The starting design was a nanobody (VHH) modelled against an immunity protein 30 domain-containing protein from Thermoactinomycetaceae. All structures and binding outcomes described here were computational predictions, and none was measured experimentally.

Target sequence: MNCLYSRLKRLLEITESEEYDIDSRNYPLLEKKCEAMIGEIRGYLETSASKDEIEDIIKSYPAIVYLLRVDLAFDLFHQAFMLGSLDKDVIIAFARFIYAYGPDWDEESKRIEEFVAENKLEEAVKIALSVKYD

Starting nanobody sequence: EVKLVESGGGLVQPGGSLRLSCAASGFTGIVIASGWYRQTPGKQRDLVADIRLGGRTKYGDSVKGRFTISRDNTKNTVYLQMNSLKPEDTAVYYCARLDPLGLDEVDYWGQGTQVTVSS

Predicted starting complex, target first:
């Protein structure tokens, strides 16, 4: 868990800082640094991160997906499901995550939670994988 | 302890306006949606409006164009501006919140505030 979480924490230390403000003198440098860090995190997700590593982050730090840039948070969830996660807490966290960002996914969110309640986890993940951030 | 307190209800004539407030206290986490539901005797609670973490809003069909939901994060308060009120809007109005990883569709409810539209 240390490797992925440590990367995400370092990113958040910058994006949550007072200096990460479009009116700040240092913002262009910080933005460029953050984009490079996001690229490295995505590379790690695609090549090296384990299912358990991602699940642990989402379950231990459920607020983190709401602090990250939305597309990166989507990548975390999607990679866990692509790696075979059927963890109920992760699936429910995803359903609430897509609900939070607009009514466009309300039906998918509801169906995912309904399938989890019926213990039909593979069906829930199939819906989750059909939701794409654009 | 999380607590939701509605205010601003009352009696108003048709065509009038009211503004409901929902103040939250004891909250310590991320709120992914806040909203208003209403209930008439013998019926289920219906969505009136909600506002999501990302700022997007959803309205029930019967209130679109007349009601506006808004949020003041510095006061941890959600508002419902109700214009062009009709007798059909008479109901108990409940504010509601949804948190991450909750087990229910709505995690927290207020006690409700009565809105009565009558001449």
């Amino acid at each position: 868990m240390n490797c992925l979480y440590s990367r995400l924490k370092r990113l958040l230390e910058i994006t949550e800082s007072e200096e990460y403000d479009i009116d700040s003198r240092n913002y262009p440098l910080l933005e460029k640094k953050c984009e490079a860090m996001i690229g490295e995190i995505r590379g790690y997700l695609e090549t090296s991160a384990s299912k358990d590593e991602i699940e642990d982050i989402i379950k231990s730090y459920p607020a983190i997906v709401y602090l990250l840039r939305v597309d990166l948070a989507f990548d975390l969830f999607h990679q866990a499901f692509m790696l075979g996660s059927l963890d109920k807490d992760v699936i429910i966290a995803f359903a609430r995550f897509i609900y939070a960002y607009g009514p466009d996914w309300d039906e998918e969110s509801k169906r995912i939670e309904e399938f989890v309640a019926e213990n039909k986890l593979e069906e829930a993940v199939k819906i989750a994988l059909s939701v794409k951030y654009d | 302890e999380v607590k939701l307190v509605e205010s601003g209800g009352g009696l108003v004539q048709p065509g009038g306006s009211l503004r409901l407030s929902c103040a939250a206290s004891g909250f310590t986490g991320i709120v992914i949606a806040s909203g208003w539901y209403r209930q008439t005797p013998g019926k289920q609670r219906d969505l009136v409006a909600d506002i999501r973490l990302g700022g997007r809003t959803k309205y029930g069909d019967s209130v679109k164009g007349r009601f506006t939901i808004s949020r003041d994060n510095t006061k941890n308060t959600v508002y419902l501006q109700m214009n062009s009120l009709k007798p059909e809007d008479t109901a108990v109005y409940y504010c509601a919140r949804l948190d991450p990883l909750g087990l229910d569709e709505v995690d927290y409810w207020g006690q409700g505030t009565q809105v009565t539209v009558s001449s």

Residues are numbered sequentially along each chain, without an antibody numbering scheme. The nanobody sat on a mostly helical surface and an adjoining loop. In CDR1, I30 lay against target Y66, I32 against target Y66, R96 and A100, and A33 against target Y99.

In CDR2, R52 rested on target Y99 and P103, hydrogen-bonded to the Y99 backbone and formed a salt bridge with target D106. Binder D50 also hydrogen-bonded to Y99, and the backbones of binder L53 and G54 bonded to that of target A100. Binder R56 and K58 lay along the target loop, pairing with target D104 and D106, respectively. In CDR3, L98, P100 and L101 supplied nonpolar contacts, while backbone groups and the side chain of D107 engaged target R96.

## Candidate 1: I30F

The predicted effect of I30F in CDR1 was strongly negative. Isoleucine had rested against target Y66, whereas the phenylalanine variant could not be placed reliably on the target. The larger, rigid ring may not have fitted beside the tyrosine, although there were no dependable contacts to confirm this.

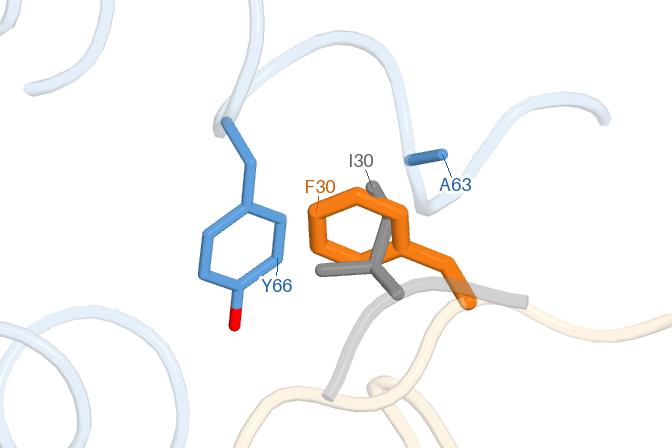
Binder mutation I30F near target A63 and Y66, with the old side chain in gray, the new one in orange and target residues in blue. Throughout, dashed lines are the polar contacts of just the one model drawn; the text goes by what most predictions agree on, which may be fewer bonds.

## Candidate 2: L53F

With L53F in CDR2, the candidate scored below the starting design, which remained the template. Phenylalanine kept leucine's contacts with target Y66 and A100, including the backbone hydrogen bond, and also reached target Y101. Elsewhere, binder K58 lost its contact with target P103, so the added aromatic contact may have come at the expense of the fit along the target loop.

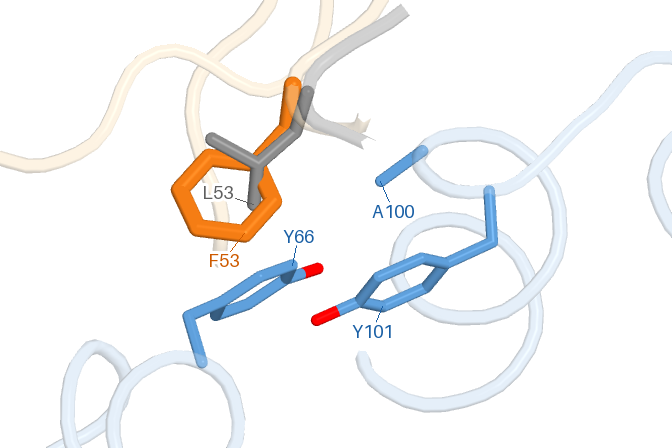
Binder mutation L53F with target Y66, A100 and Y101.

## Candidate 3: R56G+P100L

Together, R56G in CDR2 and P100L in CDR3 were expected to enhance affinity, and this candidate became the template. Arginine had lain on target G102 and P103 and formed a salt bridge with target D104, while glycine only grazed the loop. Leucine, like the proline before it, contacted target Y66.

The surrounding interface also shifted. Binder I32 exchanged target R96 for Y99, and binder A33 drew back from Y99. The backbone hydrogen bond from binder D99 to target R96 gave way to one from binder L103, and binder E105 settled against R96. Removing a long side chain and a constraining proline may have let the loops seat differently, but neither mutation was tested alone.

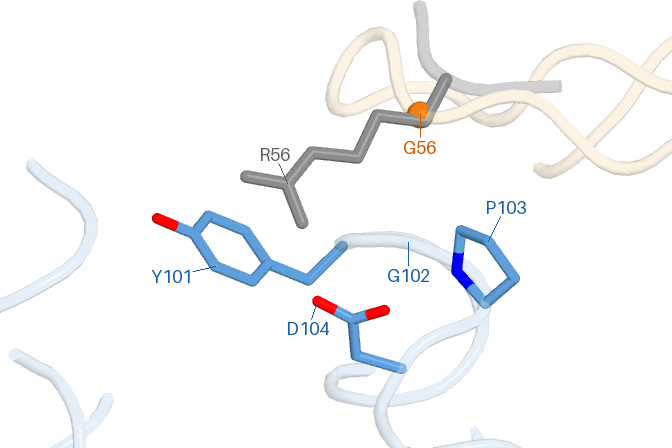
Binder mutation R56G with target Y101, G102, P103 and D104.

## Candidate 4: R52K+G54K

The CDR2 pair R52K+G54K was expected to give a much weaker binder than the template, and no reliable binding mode emerged. In the template, binder R52 stretched across target Y99, A100, G102 and P103, bonding to the Y99 backbone and pairing with D106. Binder G54 made a backbone hydrogen bond to target A100. Lysine retains arginine's charge but lacks its flat, multiply hydrogen-bonding head, and at position 54 it adds bulk near the target backbone. Either change could have been responsible.

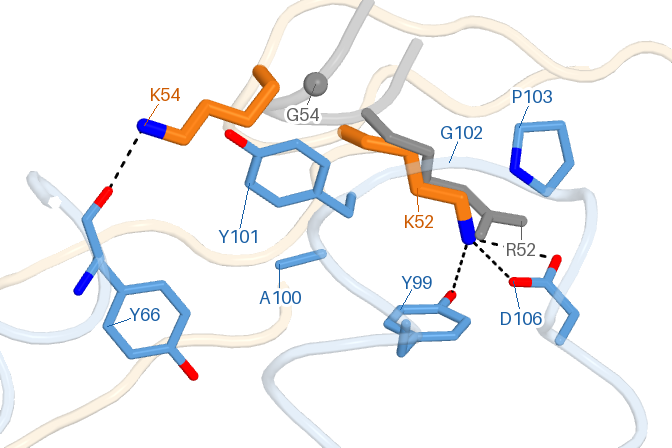
Binder mutations R52K+G54K with target Y66, Y99, A100, Y101, G102, P103 and D106.

## Candidate 5: R52L+L100V

R52L+L100V scored far below the template, and its position on the target was uncertain. Leucine could offer neither the hydrogen bond to target Y99 nor the salt bridge with target D106 that arginine had made. Valine shortened the CDR3 side chain that had touched target Y66. Their separate contributions were not resolved.

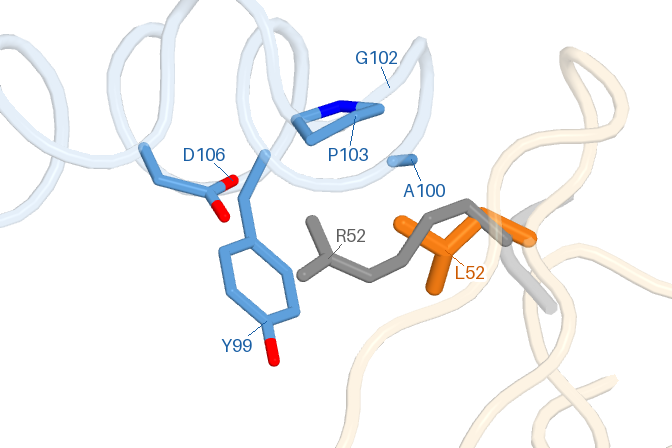
Binder mutation R52L with target Y99, A100, G102, P103 and D106.

## Candidate 6: G56R+L100D

A large reduction in affinity was predicted for G56R+L100D. Restoring arginine at binder position 56 recovered the contacts with target G102 and P103 and the salt bridge with target D104. Aspartate at position 100 stayed against target Y66, as leucine had, and added a hydrogen bond to it. The cost of partly burying a carboxylate on an aromatic surface may have outweighed these polar gains, though the returning arginine could also have contributed.

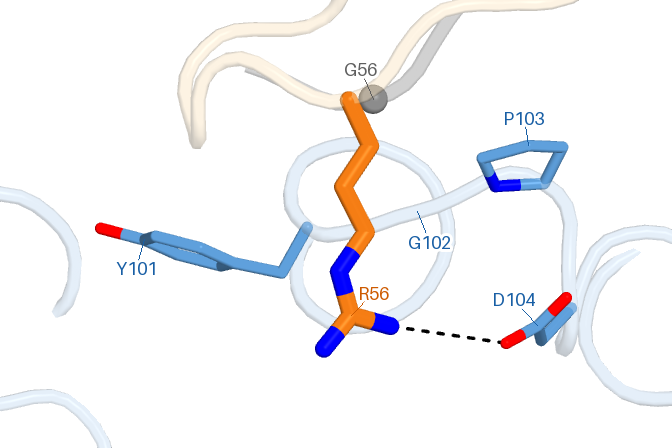
Binder mutation G56R with target Y101, G102, P103 and D104.

## Candidate 7: G102I

G102I in CDR3 had a negative predicted effect. Glycine and isoleucine both made only marginal contact with target P62, so the contacts did not explain the result. A branched residue may have restricted a loop conformation available to glycine.

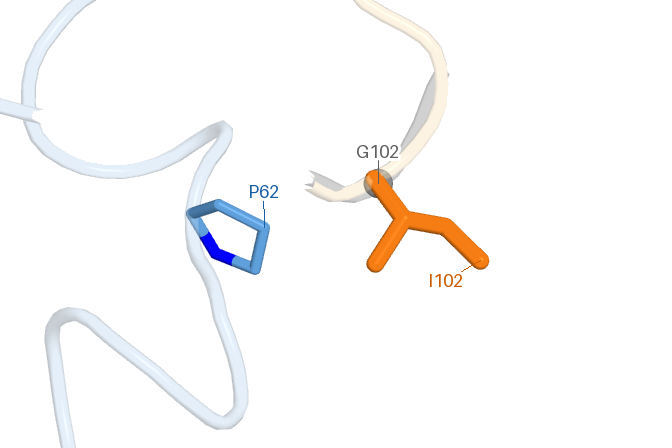
Binder mutation G102I beside target P62.

## Candidate 8: D50F

The D50F candidate was expected to be a much weaker binder and could not be docked with confidence. In the template, this CDR2 aspartate only brushed target Y99. A bulky ring there might have disturbed neighbouring binder residues or removed a polar group that helped organize them.

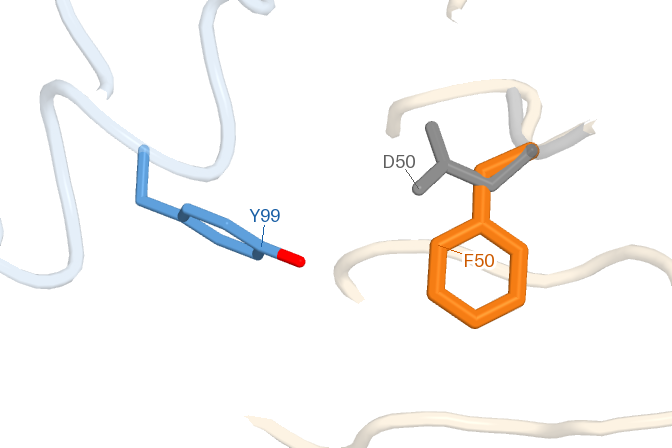
Binder mutation D50F near target Y99, with the variant superimposed on the template's pose.

## Candidate 9: R52T+L98Y

For R52T+L98Y, the predicted effect was strongly negative, with no well-defined complex. Threonine is short and uncharged, and was unlikely to replace arginine's reach from target Y99 to D106. In CDR3, tyrosine enlarged a side chain that had already lain against target Y99 and may have crowded it. The loss could not be assigned to either mutation alone.

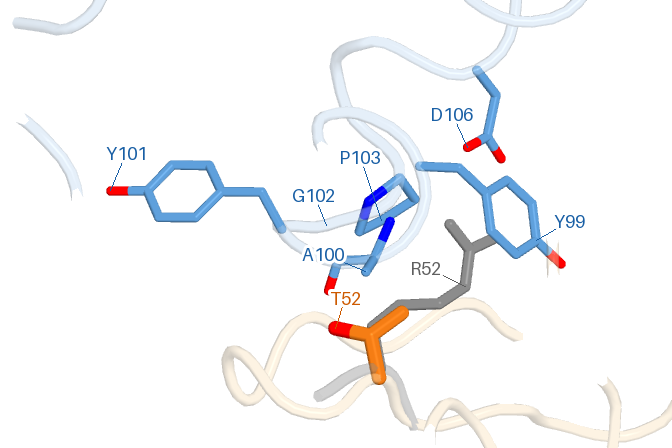
Binder mutation R52T with target Y99, A100, Y101, G102, P103 and D106, with the variant overlaid on the template's pose.

## Candidate 10: R52L+T57I

R52L+T57I in CDR2 was expected to reduce affinity sharply, and the nanobody had no dependable placement. Binder T57 had been at the fringe of the interface near target P103, whereas R52 had made extensive polar and nonpolar contacts. Loss of the arginine was thus the more plausible cause, although T57I was not examined separately.

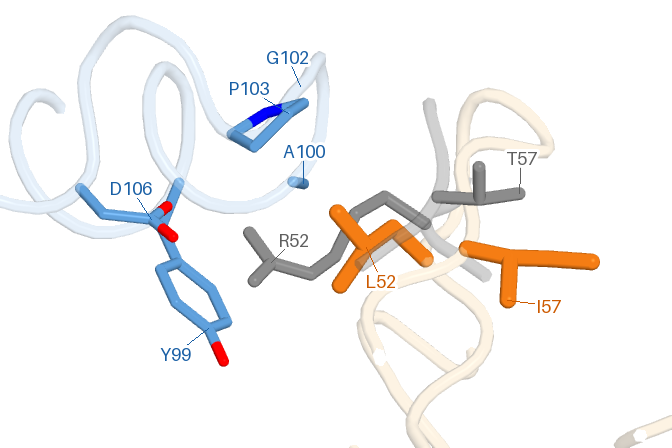
Binder mutations R52L+T57I with target Y99, A100, G102, P103 and D106.

## Candidate 11: A33F

A33F in CDR1 scored far below the template. Despite its size, phenylalanine had only the same glancing contact with target Y99 as alanine. Binder E105 lost its contact with target R96, although it also moved away from the like-charged target E113. These changes suggested that the ring displaced CDR3 without adding useful contact of its own.

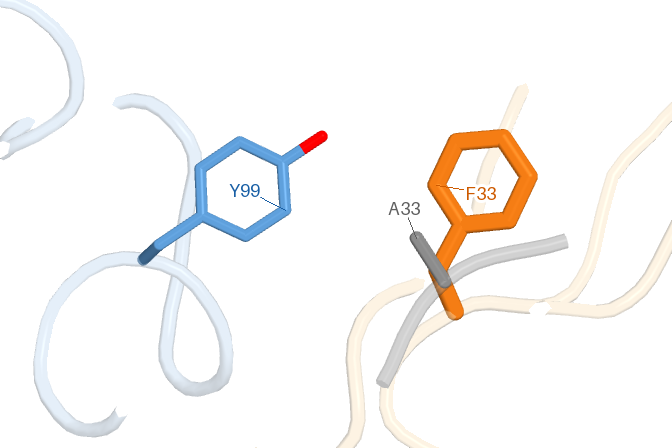
Binder mutation A33F beside target Y99.

## Candidate 12: R52W

On its own, R52W had a strongly negative predicted effect and left the binding mode unresolved. Tryptophan offers a broad, flat surface but no positive charge to pair with target D106. This single mutation showed that replacing binder R52 could be enough to disrupt the predicted complex. It supported the inference that arginine's reach, charge and hydrogen bonding together suited this site.

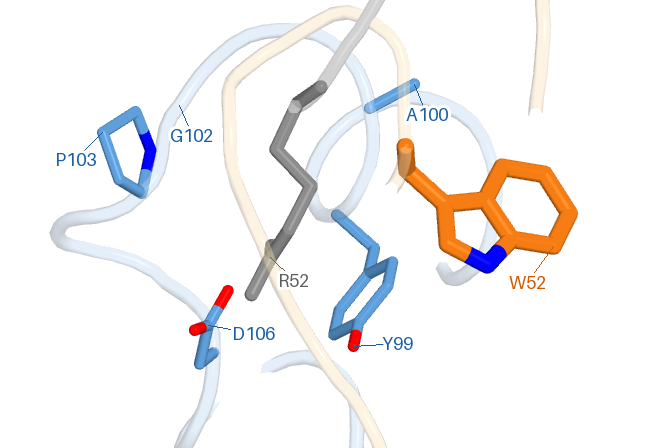
Binder mutation R52W with target Y99, A100, G102, P103 and D106.

## Candidate 13: L53F

On the R56G+P100L template, L53F was expected to enhance affinity, and it was carried forward. Leucine had touched target Y66 and made a backbone hydrogen bond to target A100. Phenylalanine retained both and also lay against target A100 and Y101, while binder L100 gained contacts with target P62 and A63.

The same mutation had scored below the starting design in candidate 2, where binder K58 lost contact with target P103. No such loss occurred here. The intervening mutations may have allowed the ring to settle among the target tyrosines without unseating its neighbours.

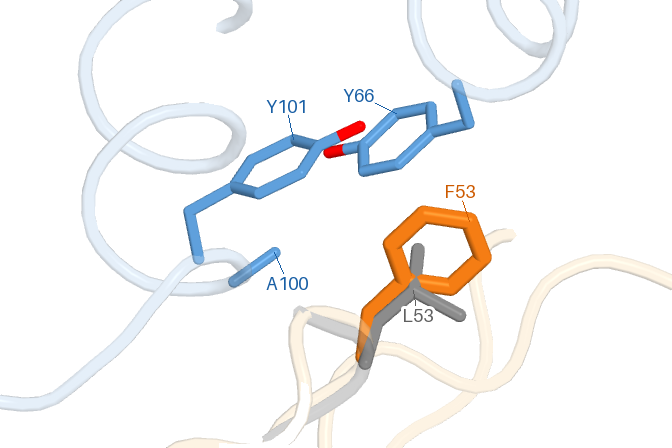
Binder mutation L53F beside target Y66, A100 and Y101.

## Candidate 14: G102V

G102V scored below the updated template. Valine, like glycine, only skimmed target P62, and binder L100 lost its contact with target A63. As with isoleucine at this position, a β-branched side chain may have altered the shape of CDR3 for no gain in contact.

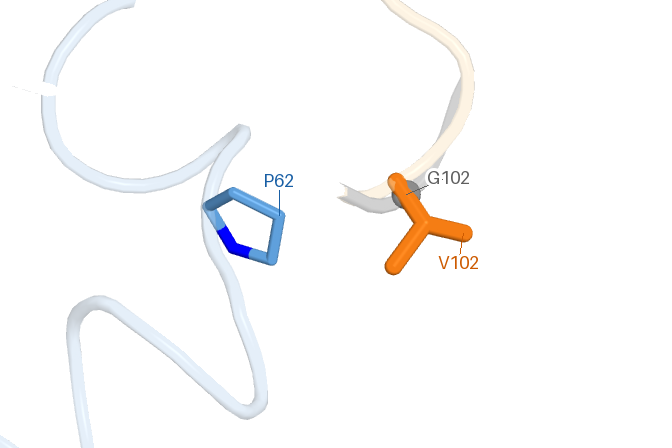
Binder mutation G102V beside target P62.

## Candidate 15: G56A+L100F

G56A+L100F was expected to yield a much weaker binder. Alanine remained, like glycine, at the edge of target Y101, G102 and P103, and phenylalanine met target P62, A63 and Y66 just as leucine had. The contacts therefore offered no explanation. Reduced backbone freedom at position 56 and excess bulk at position 100 were both possible.

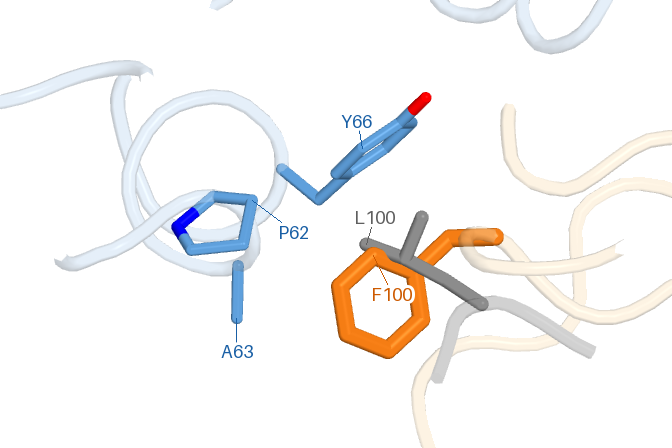
Binder mutation L100F with target P62, A63 and Y66.

## Candidate 16: G54N

The predicted effect of G54N was essentially neutral, and the template kept its glycine. Asparagine preserved the backbone hydrogen bond to target A100, lay against target Y101 and hydrogen-bonded to the Y101 backbone. These additions may only have offset the cost of desolvating the amide or of losing glycine's flexibility.

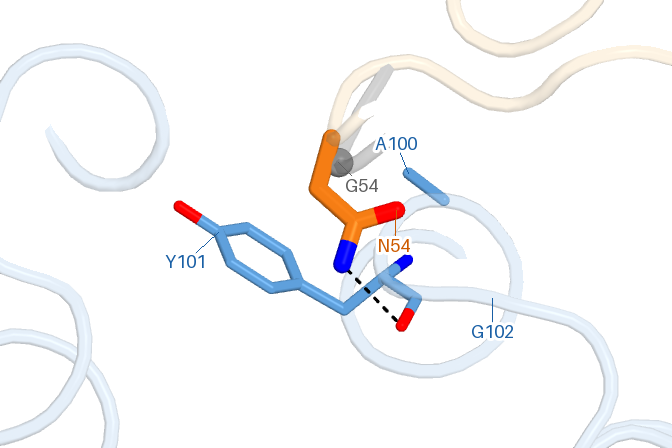
Binder mutation G54N with target A100, Y101 and G102.

## Candidate 17: G54I

G54I was expected to reduce affinity greatly. Isoleucine contacted target Y101, but glycine's backbone hydrogen bond to target A100 disappeared. Binder F53 also lost contact with target Y101, and binder L100 with target A63. Because asparagine had been tolerated, the likely difficulty was a branched, nonpolar residue that distorted this part of the CDR2 backbone.

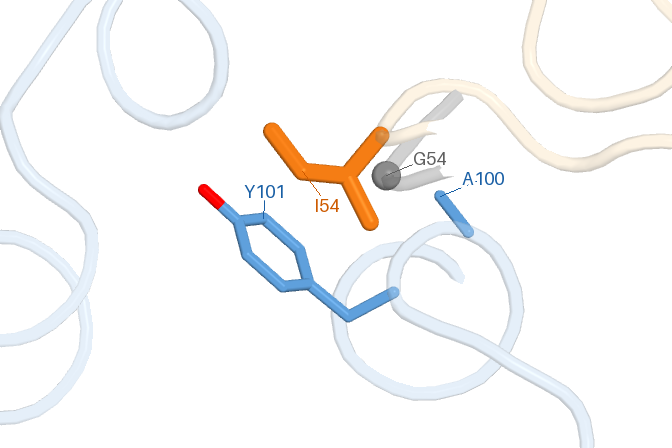
Binder mutation G54I with target A100 and Y101.

## Candidate 18: D50I

With D50I, the candidate scored far below the template. Isoleucine made as little contact with target Y99 as aspartate had, and binder K58 came away from target P103. Taken with D50F, this suggested an indirect role for the aspartate, perhaps in positioning the nearby basic side chains of CDR2.

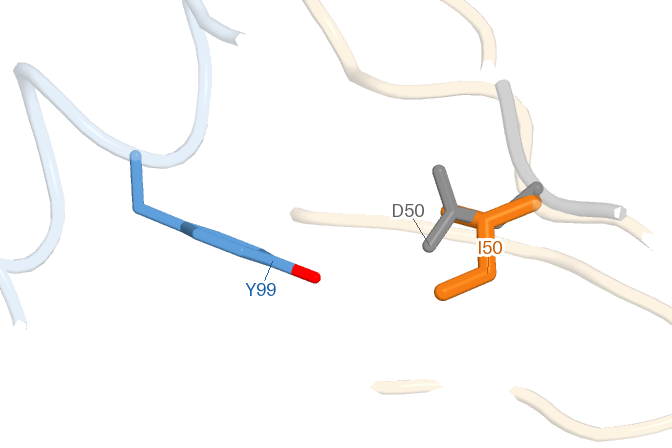
Binder mutation D50I beside target Y99.

## Final design and target preferences

The best design was candidate 13, which carried L53F+R56G+P100L. It scored far above the starting design, and its interface was predicted with confidence.

Final nanobody sequence: EVKLVESGGGLVQPGGSLRLSCAASGFTGIVIASGWYRQTPGKQRDLVADIRFGGGTKYGDSVKGRFTISRDNTKNTVYLQMNSLKPEDTAVYYCARLDLLGLDEVDYWGQGTQVTVSS

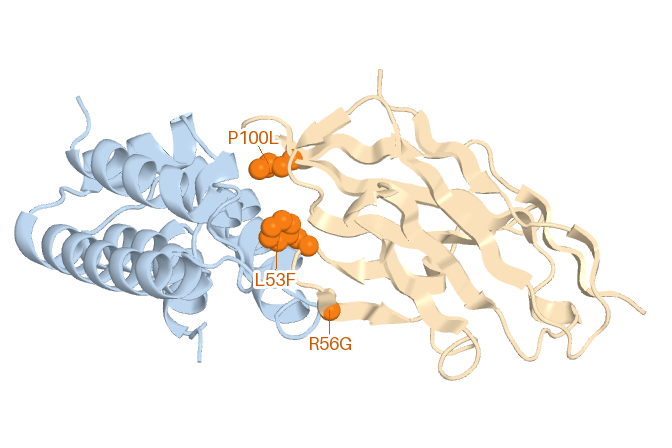
The whole final complex, with the target in pale blue, the binder in pale orange and side chains that differ from the start as orange spheres.

The predictions favored a binder that combined basic residues near target D106 with nonpolar cover around target Y66. Binder R52 and K58 both paired with D106, and every candidate lacking R52 scored far lower. Binder I30, F53 and L100 surrounded Y66, while I32 covered target Y99 and A100. Medium-sized aliphatic residues suited positions 30 and 100, and the aromatic ring at 53 helped only in the presence of R56G+P100L. Position 54 called for a residue that preserved the backbone bond to target A100, as glycine and asparagine did. In CDR3, L103 contacted target K59, P62 and D89, and its backbone joined the acidic binder E105 in holding target R96, although neither position was varied.

The predictions disfavored phenylalanine at binder positions 30 and 33, hydrophobic replacements for D50, and β-branched residues in place of binder G54 or G102. Glycine at 56 with leucine at 100 was preferred to every other pairing tried. Extra bulk or an added polar bond did not by itself improve predicted affinity, and the favored design extended nonpolar contact while keeping the R52 interactions and the CDR2 backbone bonds intact.